# Reading a minibinder's interface with an Exportin-2-like protein

The target is an Exportin-2-like protein from Pentapetalae, possibly a single domain of it. Its binding site is a mostly helical surface, bordered by loops, that mixes hydrophobic and charged side chains. The binder is a helical minibinder of 90 residues.

Target sequence: MNWKHKDCAIYLVVSLSTKKAGTSNVSTDLVDVQSFFQSVIVPELQSSDVNGYPMLKADALKFFTMFRSQISKHVALQYLPDLVRFLTAESNVVHSYAASCIEKLLKDEGGRARYSSADIAPIFPIYTTS

Starting binder: QRRRLRRRVIRVLRRLRSGDNPEQARRALQYLFADFGPSITISEKAVRRVLRRMEELAEETDDEERLRRLLRVVEIMDRLVRRIERRRRR

Predicted structure:
């Protein structure tokens, strides 16, 4: 079982992505962000078991939050239903990170809506009509 | 205690940064990320930056849980380095 290695890898990328004045972001020395998102993060976000391996779920949600601007706007929005699903997680860390991730995904840096209703409607086709 | 956790993390990191251990640390990181799909080639210069930033993070972090997480990471790296060393000595 490599879940501990997976946890280690994601944690390194996330924790080293924070910049201080005068320091470089070394996370991009470890991974190609788009490839790592698709191969490592997406499987955790799409897991039907929101309570399985809560450390991995928290890591994935934190990654998505931190790197959302490096994922195309339309692609990032496709995962909103998965983020909403994680609001039901038993882990306080997981559902708190999910809530924070949703807030940051839906807002631009100025605090304004990043997506229109036309952007969101296709994501929830069962529950929305445009 | 946070002080004990911090000292342990920094001790492991300084060992990983000494002698020719940075090249073994590079291989360990390369190995760690290789299992997770396409990855970039990690340079020795990048490894030195990573290890320095981890040490800075250990010194700046006041949170015991974050230090425990960081300790697990450095211990995994140290274990991988030791495994790489054993293969070279066969």
């Amino acid at each position: 079982m490599n879940w501990k290695h997976k946890d280690c890898a994601i944690y390194l990328v996330v924790s080293l992505s924070t910049k201080k004045a005068g320091t470089s972001n070394v996370s991009t020395d470890l991974v190609d962000v788009q490839s790592f998102f698709q191969s490592v993060i997406v499987p955790e976000l799409q897991s039907s078991d929101v309570n399985g391996y809560p450390m991995l779920k928290a890591d994935a949600l934190k990654f998505f939050t931190m790197f959302r601007s490096q994922i195309s706007k339309h692609v990032a929005l496709q995962y909103l239903p998965d983020l909403v699903r994680f609001l039901t997680a038993e882990s306080n860390v997981v559902h708190s990170y999910a809530a924070s991730c949703i807030e940051k995904l839906l807002k631009d840096e100025g605090g304004r809506a990043r997506y229109s209703s036309a952007d969101i409607a296709p994501i929830f086709p069962i529950y929305t009509t445009s | 205690q946070r002080r004990r956790l911090r000292r342990r993390v920094i001790r492991v990191l300084r060992r990983l940064r000494s002698g020719d251990n940075p090249e073994q640390a590079r291989r360990a990181l390369q190995y760690l990320f290789a299992d997770f799909g396409p990855s970039i080639t990690i340079s020795e210069k990048a490894v030195r930056r990573v290890l320095r930033r981890m040490e800075e993070l250990a010194e700046e972090t006041d949170d015991e849980e974050r230090l425990r997480r960081l300790l697990r990471v450095v211990e995994i790296m140290d274990r991988l380095v030791r495994r790489i060393e054993r293969r070279r000595r066969r």

Every structure here, and every gain, loss or tie, is a computed estimate and not a measurement. All edits are to the binder, and each variant is built on, and compared with, the best design so far.

## Helices 3 and 4 and the binder's loop

Does changing valine 50 to asparagine, leucine 70 to arginine and valine 73 to alanine improve or worsen binding? Val50 rests on target Leu16, Val26 and Leu30, Val73 on target Cys8, Tyr11 and Leu12, and Leu70 grazes Tyr11. The edits are predicted to worsen it. Asn50 hydrogen-bonds to target Asp29 but leaves Val26 and Leu30, while Ala73 loses Cys8. Thinner hydrophobic packing is a likely cause.

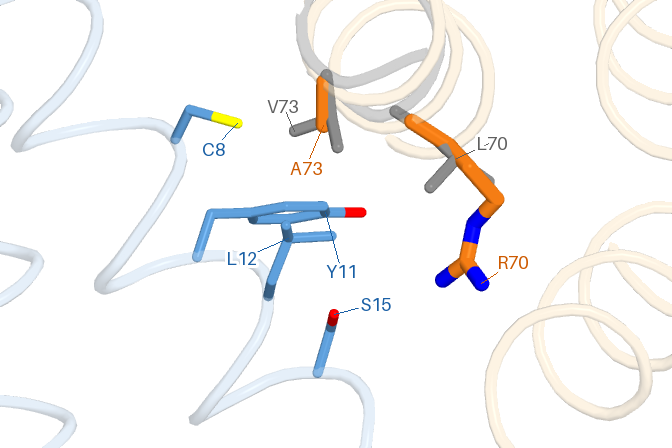
Valine 73 to alanine and leucine 70 to arginine, with old side chains gray, new ones orange and target Cys8, Tyr11, Leu12 and Ser15 blue. Only one of the repeated predictions is pictured each time, with dashes for its possible hydrogen bonds; the discussion ignores those that don't recur across predictions.

How does a variant with isoleucine 40 to valine, arginine 69 to histidine and isoleucine 76 to valine compare? Ile40 lies along target residues 29 to 32, Arg69 forms salt bridges with target Asp7 and Asp59, and Ile76 touches target His5 and Cys8. It probably outperforms the start, and becomes the best design so far. His69 hydrogen-bonds to Asp7 and packs on target Tyr11, Val40 keeps target Leu30 and Val31, and Val76 meets target Lys4 and Cys8. Shorter side chains may let the surfaces settle together.

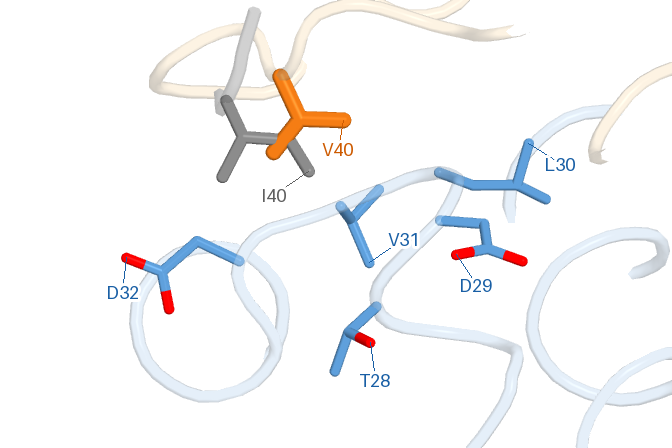
Isoleucine 40 to valine, beside target Asp29, Leu30, Val31 and Asp32.

Will proline 38 to phenylalanine, valine 50 to glutamate and methionine 77 to phenylalanine gain or lose affinity? Pro38 touches target Ser35, Val50 covers target Leu16 and Leu30, and Met77 is marginal. Likely neither; predicted affinity holds, and the edits are dropped. Phe38 adds target Val31 and Phe36, perhaps offsetting Glu50's loss of Leu30.

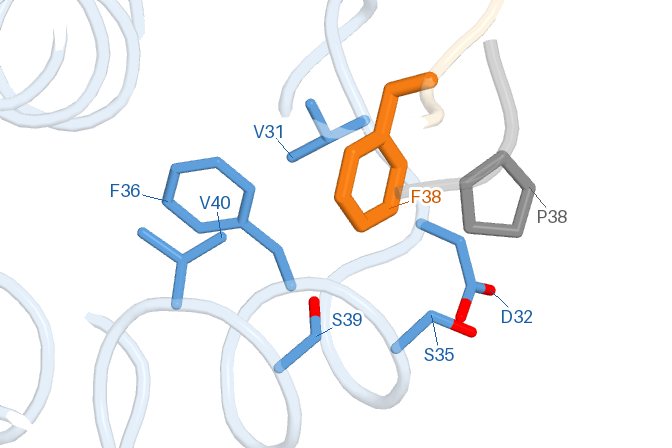
Proline 38 to phenylalanine, near target Val31, Ser35 and Phe36.

Are phenylalanine 36 to methionine, arginine 66 to lysine and leucine 80 to phenylalanine together affinity-enhancing, reducing or neutral? Binder Phe36 lies against target His5, Lys6, Ala9, Phe36 and Val40, while the other two have little contact. The prediction is neutral, so nothing is kept. Flexible, hydrophobic Met36 covers most of the same patch, which may explain the tie, and Phe80 reaches target His5.

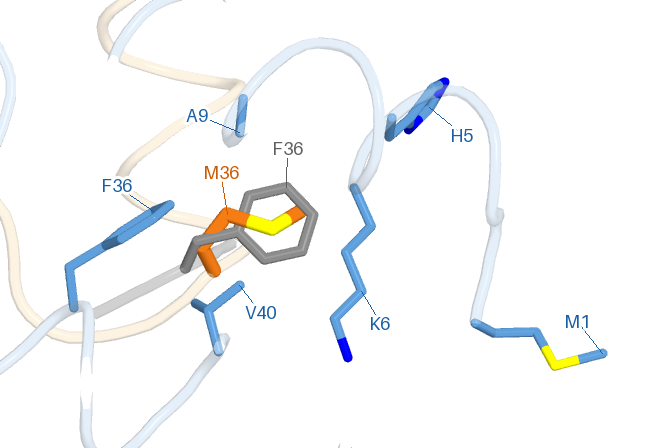
Phenylalanine 36 to methionine, among target His5, Lys6, Ala9 and Val40.

Would phenylalanine 36 to tyrosine, proline 38 to glycine and arginine 72 to phenylalanine compromise the binder's hold? Binder Phe36 fills the patch just described, Pro38 meets target Ser35, and Arg72 leans on target Trp3 and Met55. Unlikely; the modelled hold tightens, and all three edits carry forward. Tyr36 adds a hydrogen bond to the backbone of target Lys6, Gly38 has no steady partner, and Phe72 spreads across target Trp3, Lys4, Asp7 and Met55. Either new ring could be responsible.

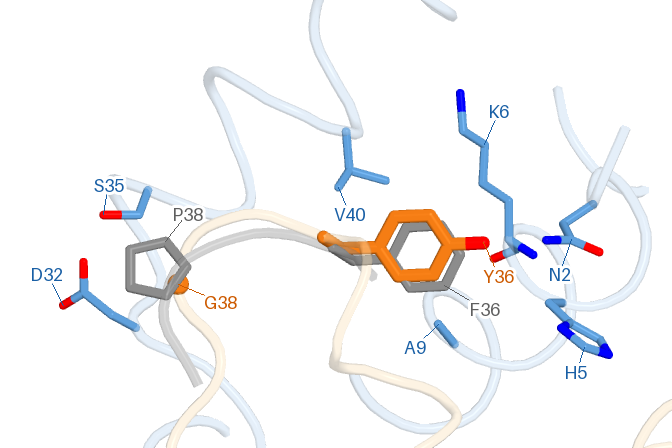
Phenylalanine 36 to tyrosine and proline 38 to glycine, near target His5, Lys6, Ala9 and Ser35.

Do glycine 38 to valine, isoleucine 42 to leucine and isoleucine 84 to valine favour binding or disfavour it? Of these, only Ile42 has a steady partner, target Leu30. Neither, the prediction suggests, and the best design so far stands. Val38 picks up target Val31 and Phe36, but Leu42 only brushes Leu30, so the changes may cancel.

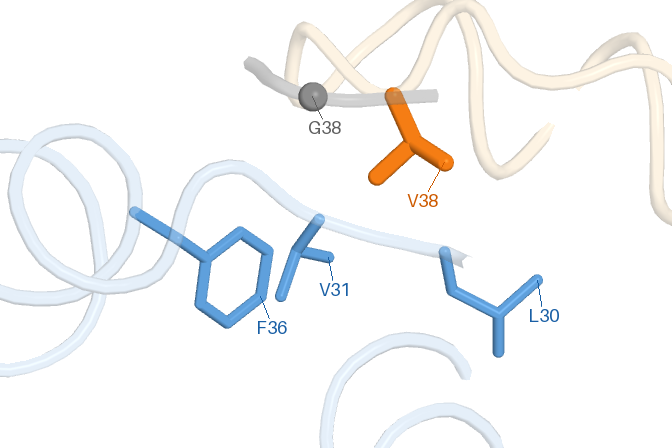
Glycine 38 to valine near target Leu30, Val31 and Phe36, with the old binder laid onto the new pose.

## Helix 2 and its neighbours

Is binding improved or worsened by phenylalanine 33 to isoleucine, arginine 49 to methionine and leucine 80 to arginine? Phe33 nestles among target Ala9, Val13, Leu30, Val31 and Phe36, Arg49 pairs with target Asp29, and Leu80 skims target His5. Predicted binding is far worse. Ile33 reaches only Val13 and Leu30, and Met49 loses the salt bridge. Isoleucine probably underfills this hydrophobic hollow.

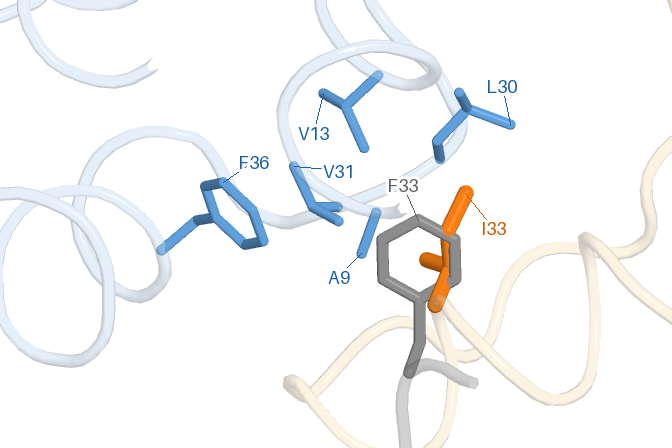
Phenylalanine 33 to isoleucine, among target Ala9, Val13, Leu30, Val31 and Phe36.

How do leucine 29 to isoleucine, aspartate 35 to phenylalanine and tyrosine 36 to histidine affect the binder? Leu29 grazes target Leu12, Asp35 has no steady partner, and Tyr36 packs broadly while bonding to target Lys6. The variant probably matches the best design so far, and is set aside. His36 retains only packing on Lys6, while Phe35 finds target Met1, possibly in compensation.

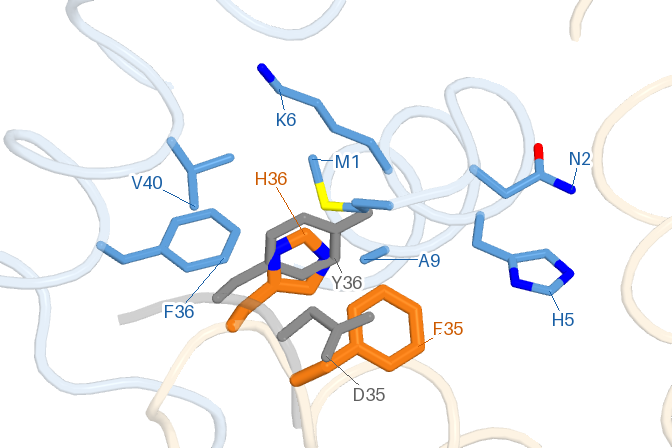
Tyrosine 36 to histidine and aspartate 35 to phenylalanine, near target Met1, His5 and Lys6.

Is affinity likely to rise or fall with leucine 32 to serine, isoleucine 42 to tyrosine and arginine 49 to leucine? Leu32 sits on target His5, Cys8 and Ala9, Ile42 on target Leu30, and Arg49 pairs with target Asp29. It is predicted to fall sharply. Tyr42 bonds to the Leu30 backbone, but the salt bridge disappears and Ser32 hardly reaches its neighbours. A small polar residue plausibly leaves that helix face uncovered.

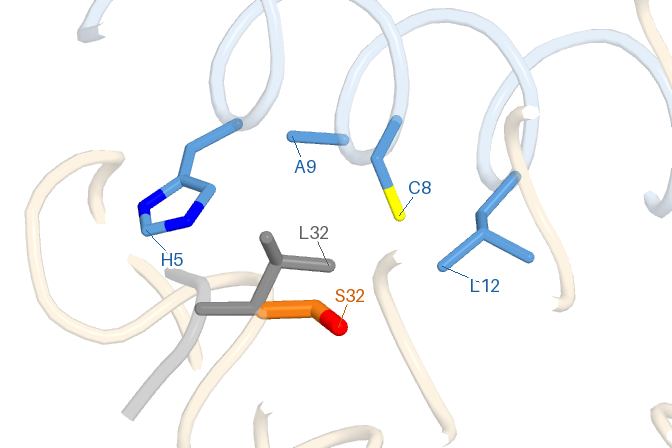
Leucine 32 to serine, facing target His5, Cys8, Ala9 and Leu12.

## Around helix 3

How would you categorise arginine 53 to leucine, methionine 54 to phenylalanine and arginine 66 to phenylalanine? Arg53 hydrogen-bonds to target Thr18 and the Ser15 backbone, Met54 covers target Tyr11 and Leu12, and Arg66 brushes target Tyr97. The set is strongly affinity-reducing in the prediction. Phe54 adds Ser15 and Phe66 grazes Tyr11, but Leu53 barely reaches the target. Its inability to make side-chain hydrogen bonds may contribute.

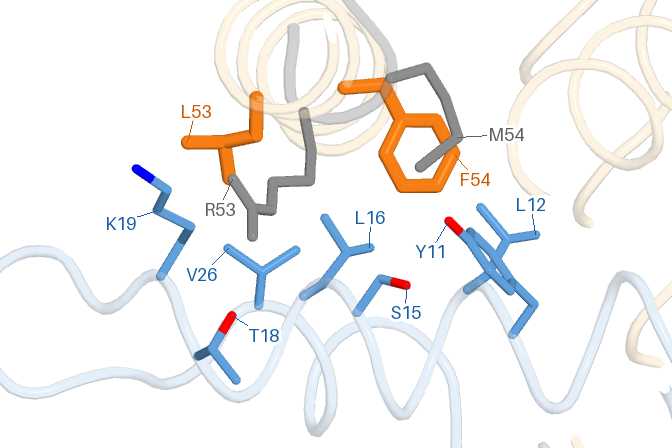
Arginine 53 to leucine and methionine 54 to phenylalanine, near target Tyr11, Leu12, Ser15 and Thr18.

Might tyrosine 36 to phenylalanine, glutamate 56 to arginine and phenylalanine 72 to arginine loosen the hold? Tyr36 bonds to target Lys6, Glu56 pairs with target Lys19, and Phe72 spans target Trp3, Lys4, Asp7 and Met55. Yes, the predicted hold weakens. Both polar links vanish, and Arg72 keeps Trp3 but trades its other packing for a salt bridge with Asp7. That surface seems to prefer a broad ring, though the edits cannot be separated.

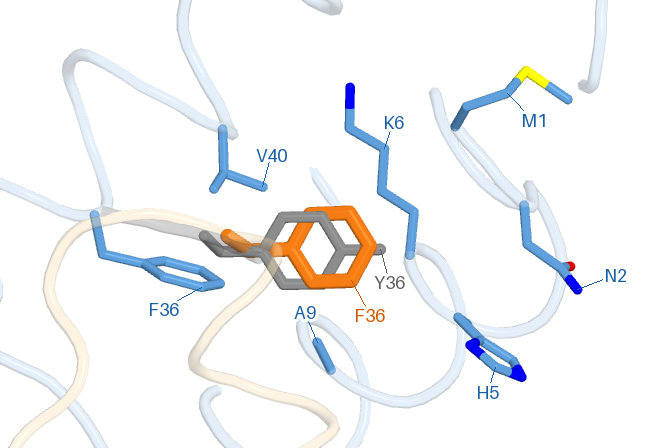
Tyrosine 36 to phenylalanine, near target His5, Lys6, Ala9 and Val40.

Is binding favoured by alanine 46 to leucine, arginine 49 to valine and valine 50 to alanine? Ala46 touches target Asp29, Arg49 forms a salt bridge with it, and Val50 rests on target Leu16 and Leu30. The prediction favours this variant, which becomes the best design so far. Leu46 and Val49 only skim Leu16, and Ala50 still packs on it. The contacts do not explain the gain, but the salt bridge appears dispensable.

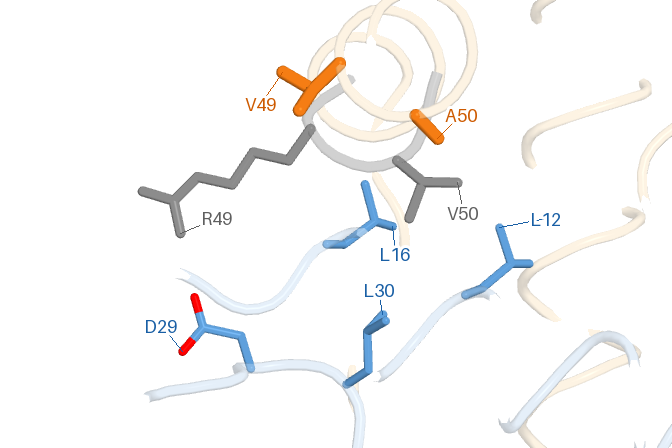
Valine 50 to alanine and arginine 49 to valine, near target Leu16, Asp29 and Leu30.

## Along the target's first helix

Will the binder's grip improve or worsen with leucine 32 to tyrosine, aspartate 35 to glutamine and leucine 80 to threonine? Leu32 packs on target His5, Cys8 and Ala9, while the others have little contact. The computed result is far worse, with no reliable bound arrangement. Tyrosine may be too bulky here, but there are no trustworthy contacts to check.

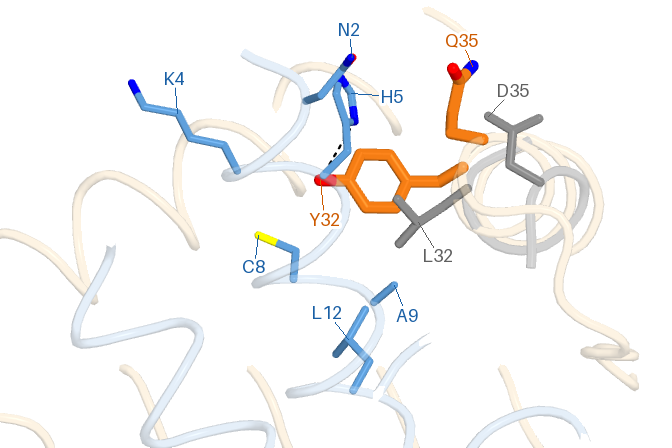
Leucine 32 to tyrosine and aspartate 35 to glutamine, near target His5, Cys8 and Ala9.

How does the binder fare with phenylalanine 33 to alanine, leucine 70 to alanine and phenylalanine 72 to isoleucine? Phe33 fills its hydrophobic hollow, Leu70 now packs on target Tyr11, and Phe72 covers the surface by target Trp3. It probably underperforms the best design so far by a wide margin. Ala33 loses all steady contact, Ala70 barely meets Tyr11, and Ile72 keeps only target Lys4 and Met55. Lost nonpolar coverage is the likely reason.

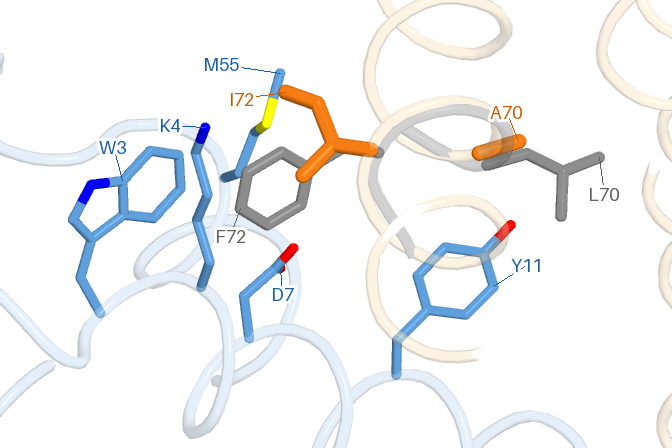
Phenylalanine 72 to isoleucine and leucine 70 to alanine, near target Trp3, Lys4, Tyr11 and Met55.

Should glutamate 65 to lysine, histidine 69 to isoleucine and leucine 80 to glutamate gain or lose affinity? Glu65 hydrogen-bonds to target Ser91, His69 to target Asp7 and Asp59, and Leu80 skims target His5. A large loss is predicted, and the binder's placement becomes uncertain. Isoleucine cannot donate side-chain hydrogen bonds to the aspartates, which is one possible cause.

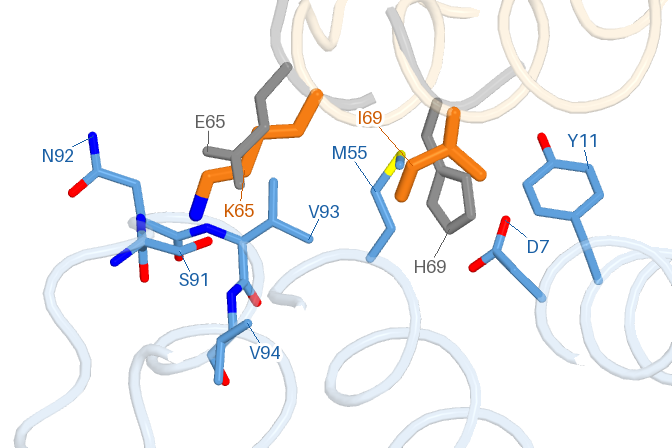
Histidine 69 to isoleucine and glutamate 65 to lysine near target Asp7, Tyr11 and Ser91, with the variant laid onto the earlier design's pose.

Do leucine 32 to serine, arginine 53 to glutamate and leucine 70 to methionine enhance affinity, reduce it or leave it alone? Leu32 covers target His5, Cys8 and Ala9, Arg53 bonds to the target's Ser15 backbone, and Leu70 meets target Tyr11. They greatly reduce predicted affinity. Ser32 loses contact, and Glu53 and Met70 only graze the target. Unlike arginine, glutamate cannot donate to a backbone carbonyl, which may add to the cost of lost packing.

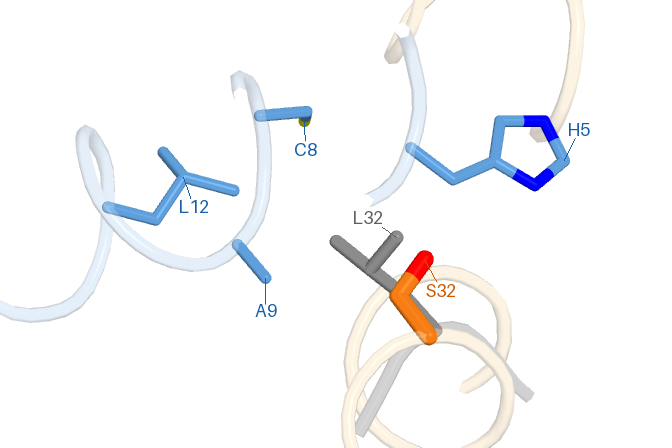
Leucine 32 to serine, opposite target His5, Cys8, Ala9 and Leu12.

Would the hold suffer from alanine 50 to serine, arginine 53 to glutamine and glutamate 65 to serine? Ala50 touches target Leu16, Arg53 bonds to target Ser15, and Glu65 engages target Ser91 and Val93. Yes, the modelled hold weakens. Ser50 and Gln53 stay on Leu16, but the hydrogen bonds to Ser15 and Ser91 are gone. The shorter side chains probably cannot reach.

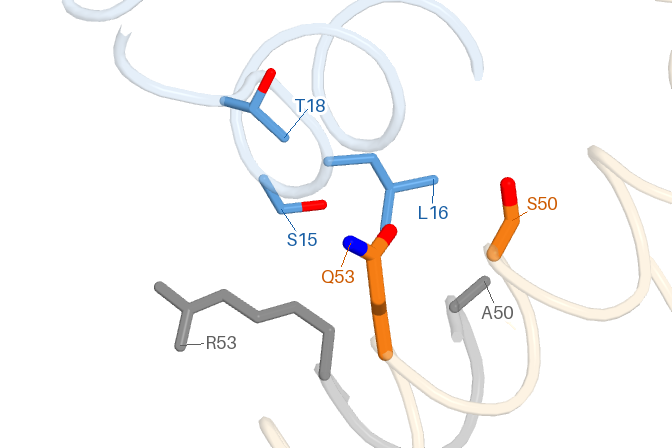
Arginine 53 to glutamine and alanine 50 to serine, beside target Ser15, Leu16 and Thr18.

Do alanine 50 to glycine, leucine 70 to alanine and valine 73 to isoleucine favour or disfavour binding? Ala50 rests on target Leu16, Leu70 on target Tyr11, and Val73 on target Cys8 and Tyr11. They are predicted to disfavour it. Ile73 adds target Asp7, but Gly50 and Ala70 slip from their partners. Glycine may also destabilise helix 3.

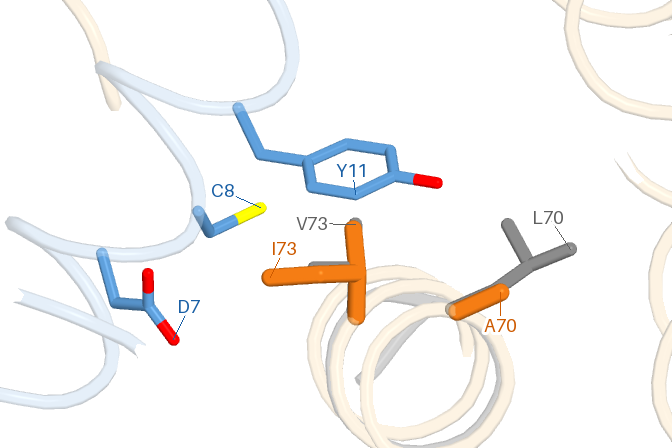
Valine 73 to isoleucine and leucine 70 to alanine, beside target Asp7, Cys8 and Tyr11.

## What the target asks of a binder

The best design overall carries Tyr36, Gly38, Val40, Leu46, Val49, Ala50, His69, Phe72 and Val76. It is predicted to bind far better than the start, with a confidently modelled interface.

Final binder: QRRRLRRRVIRVLRRLRSGDNPEQARRALQYLFADYGGSVTISEKLVRVALRRMEELAEETDDEERLRHLLFVVEVMDRLVRRIERRRRR

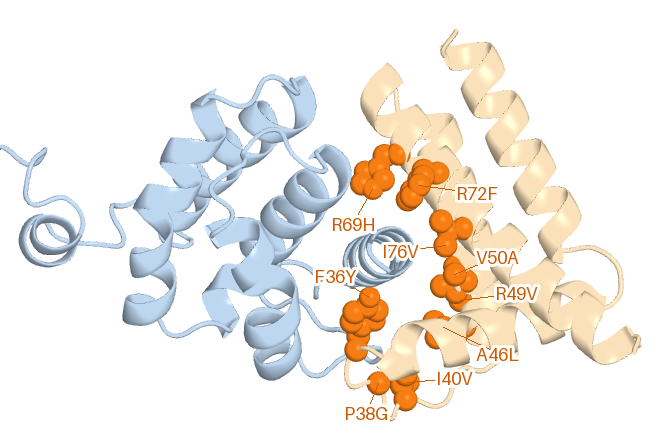
The final complex, with the target pale blue, the binder pale orange and side chains that differ from the start as orange spheres.

Because edits came in groups, each position's role is an inference. The predictions favour well-fitted hydrophobic cover on the target's first helix: binder Leu32 against Cys8 and Ala9, Phe33 between that helix and Leu30 and Val31, and Met54, Leu70 and Val73 around Tyr11. They also favour a broad ring at binder position 72, beside target Trp3 and Met55, and a small nonpolar residue at 50, against target Leu16. Tyrosine suits binder position 36, although it and position 38 tolerate some variety.

The favoured polar contacts run from binder Arg53 to the target's Ser15 backbone, His69 to target Asp7 and Asp59, and Glu65 to target Ser91. The starting salt bridges need not be preserved. The predictions argue against shrinking Phe33 or Phe72, putting serine or tyrosine at binder position 32, replacing Arg53 or Leu70, resizing Val73, or making Leu80 polar or charged.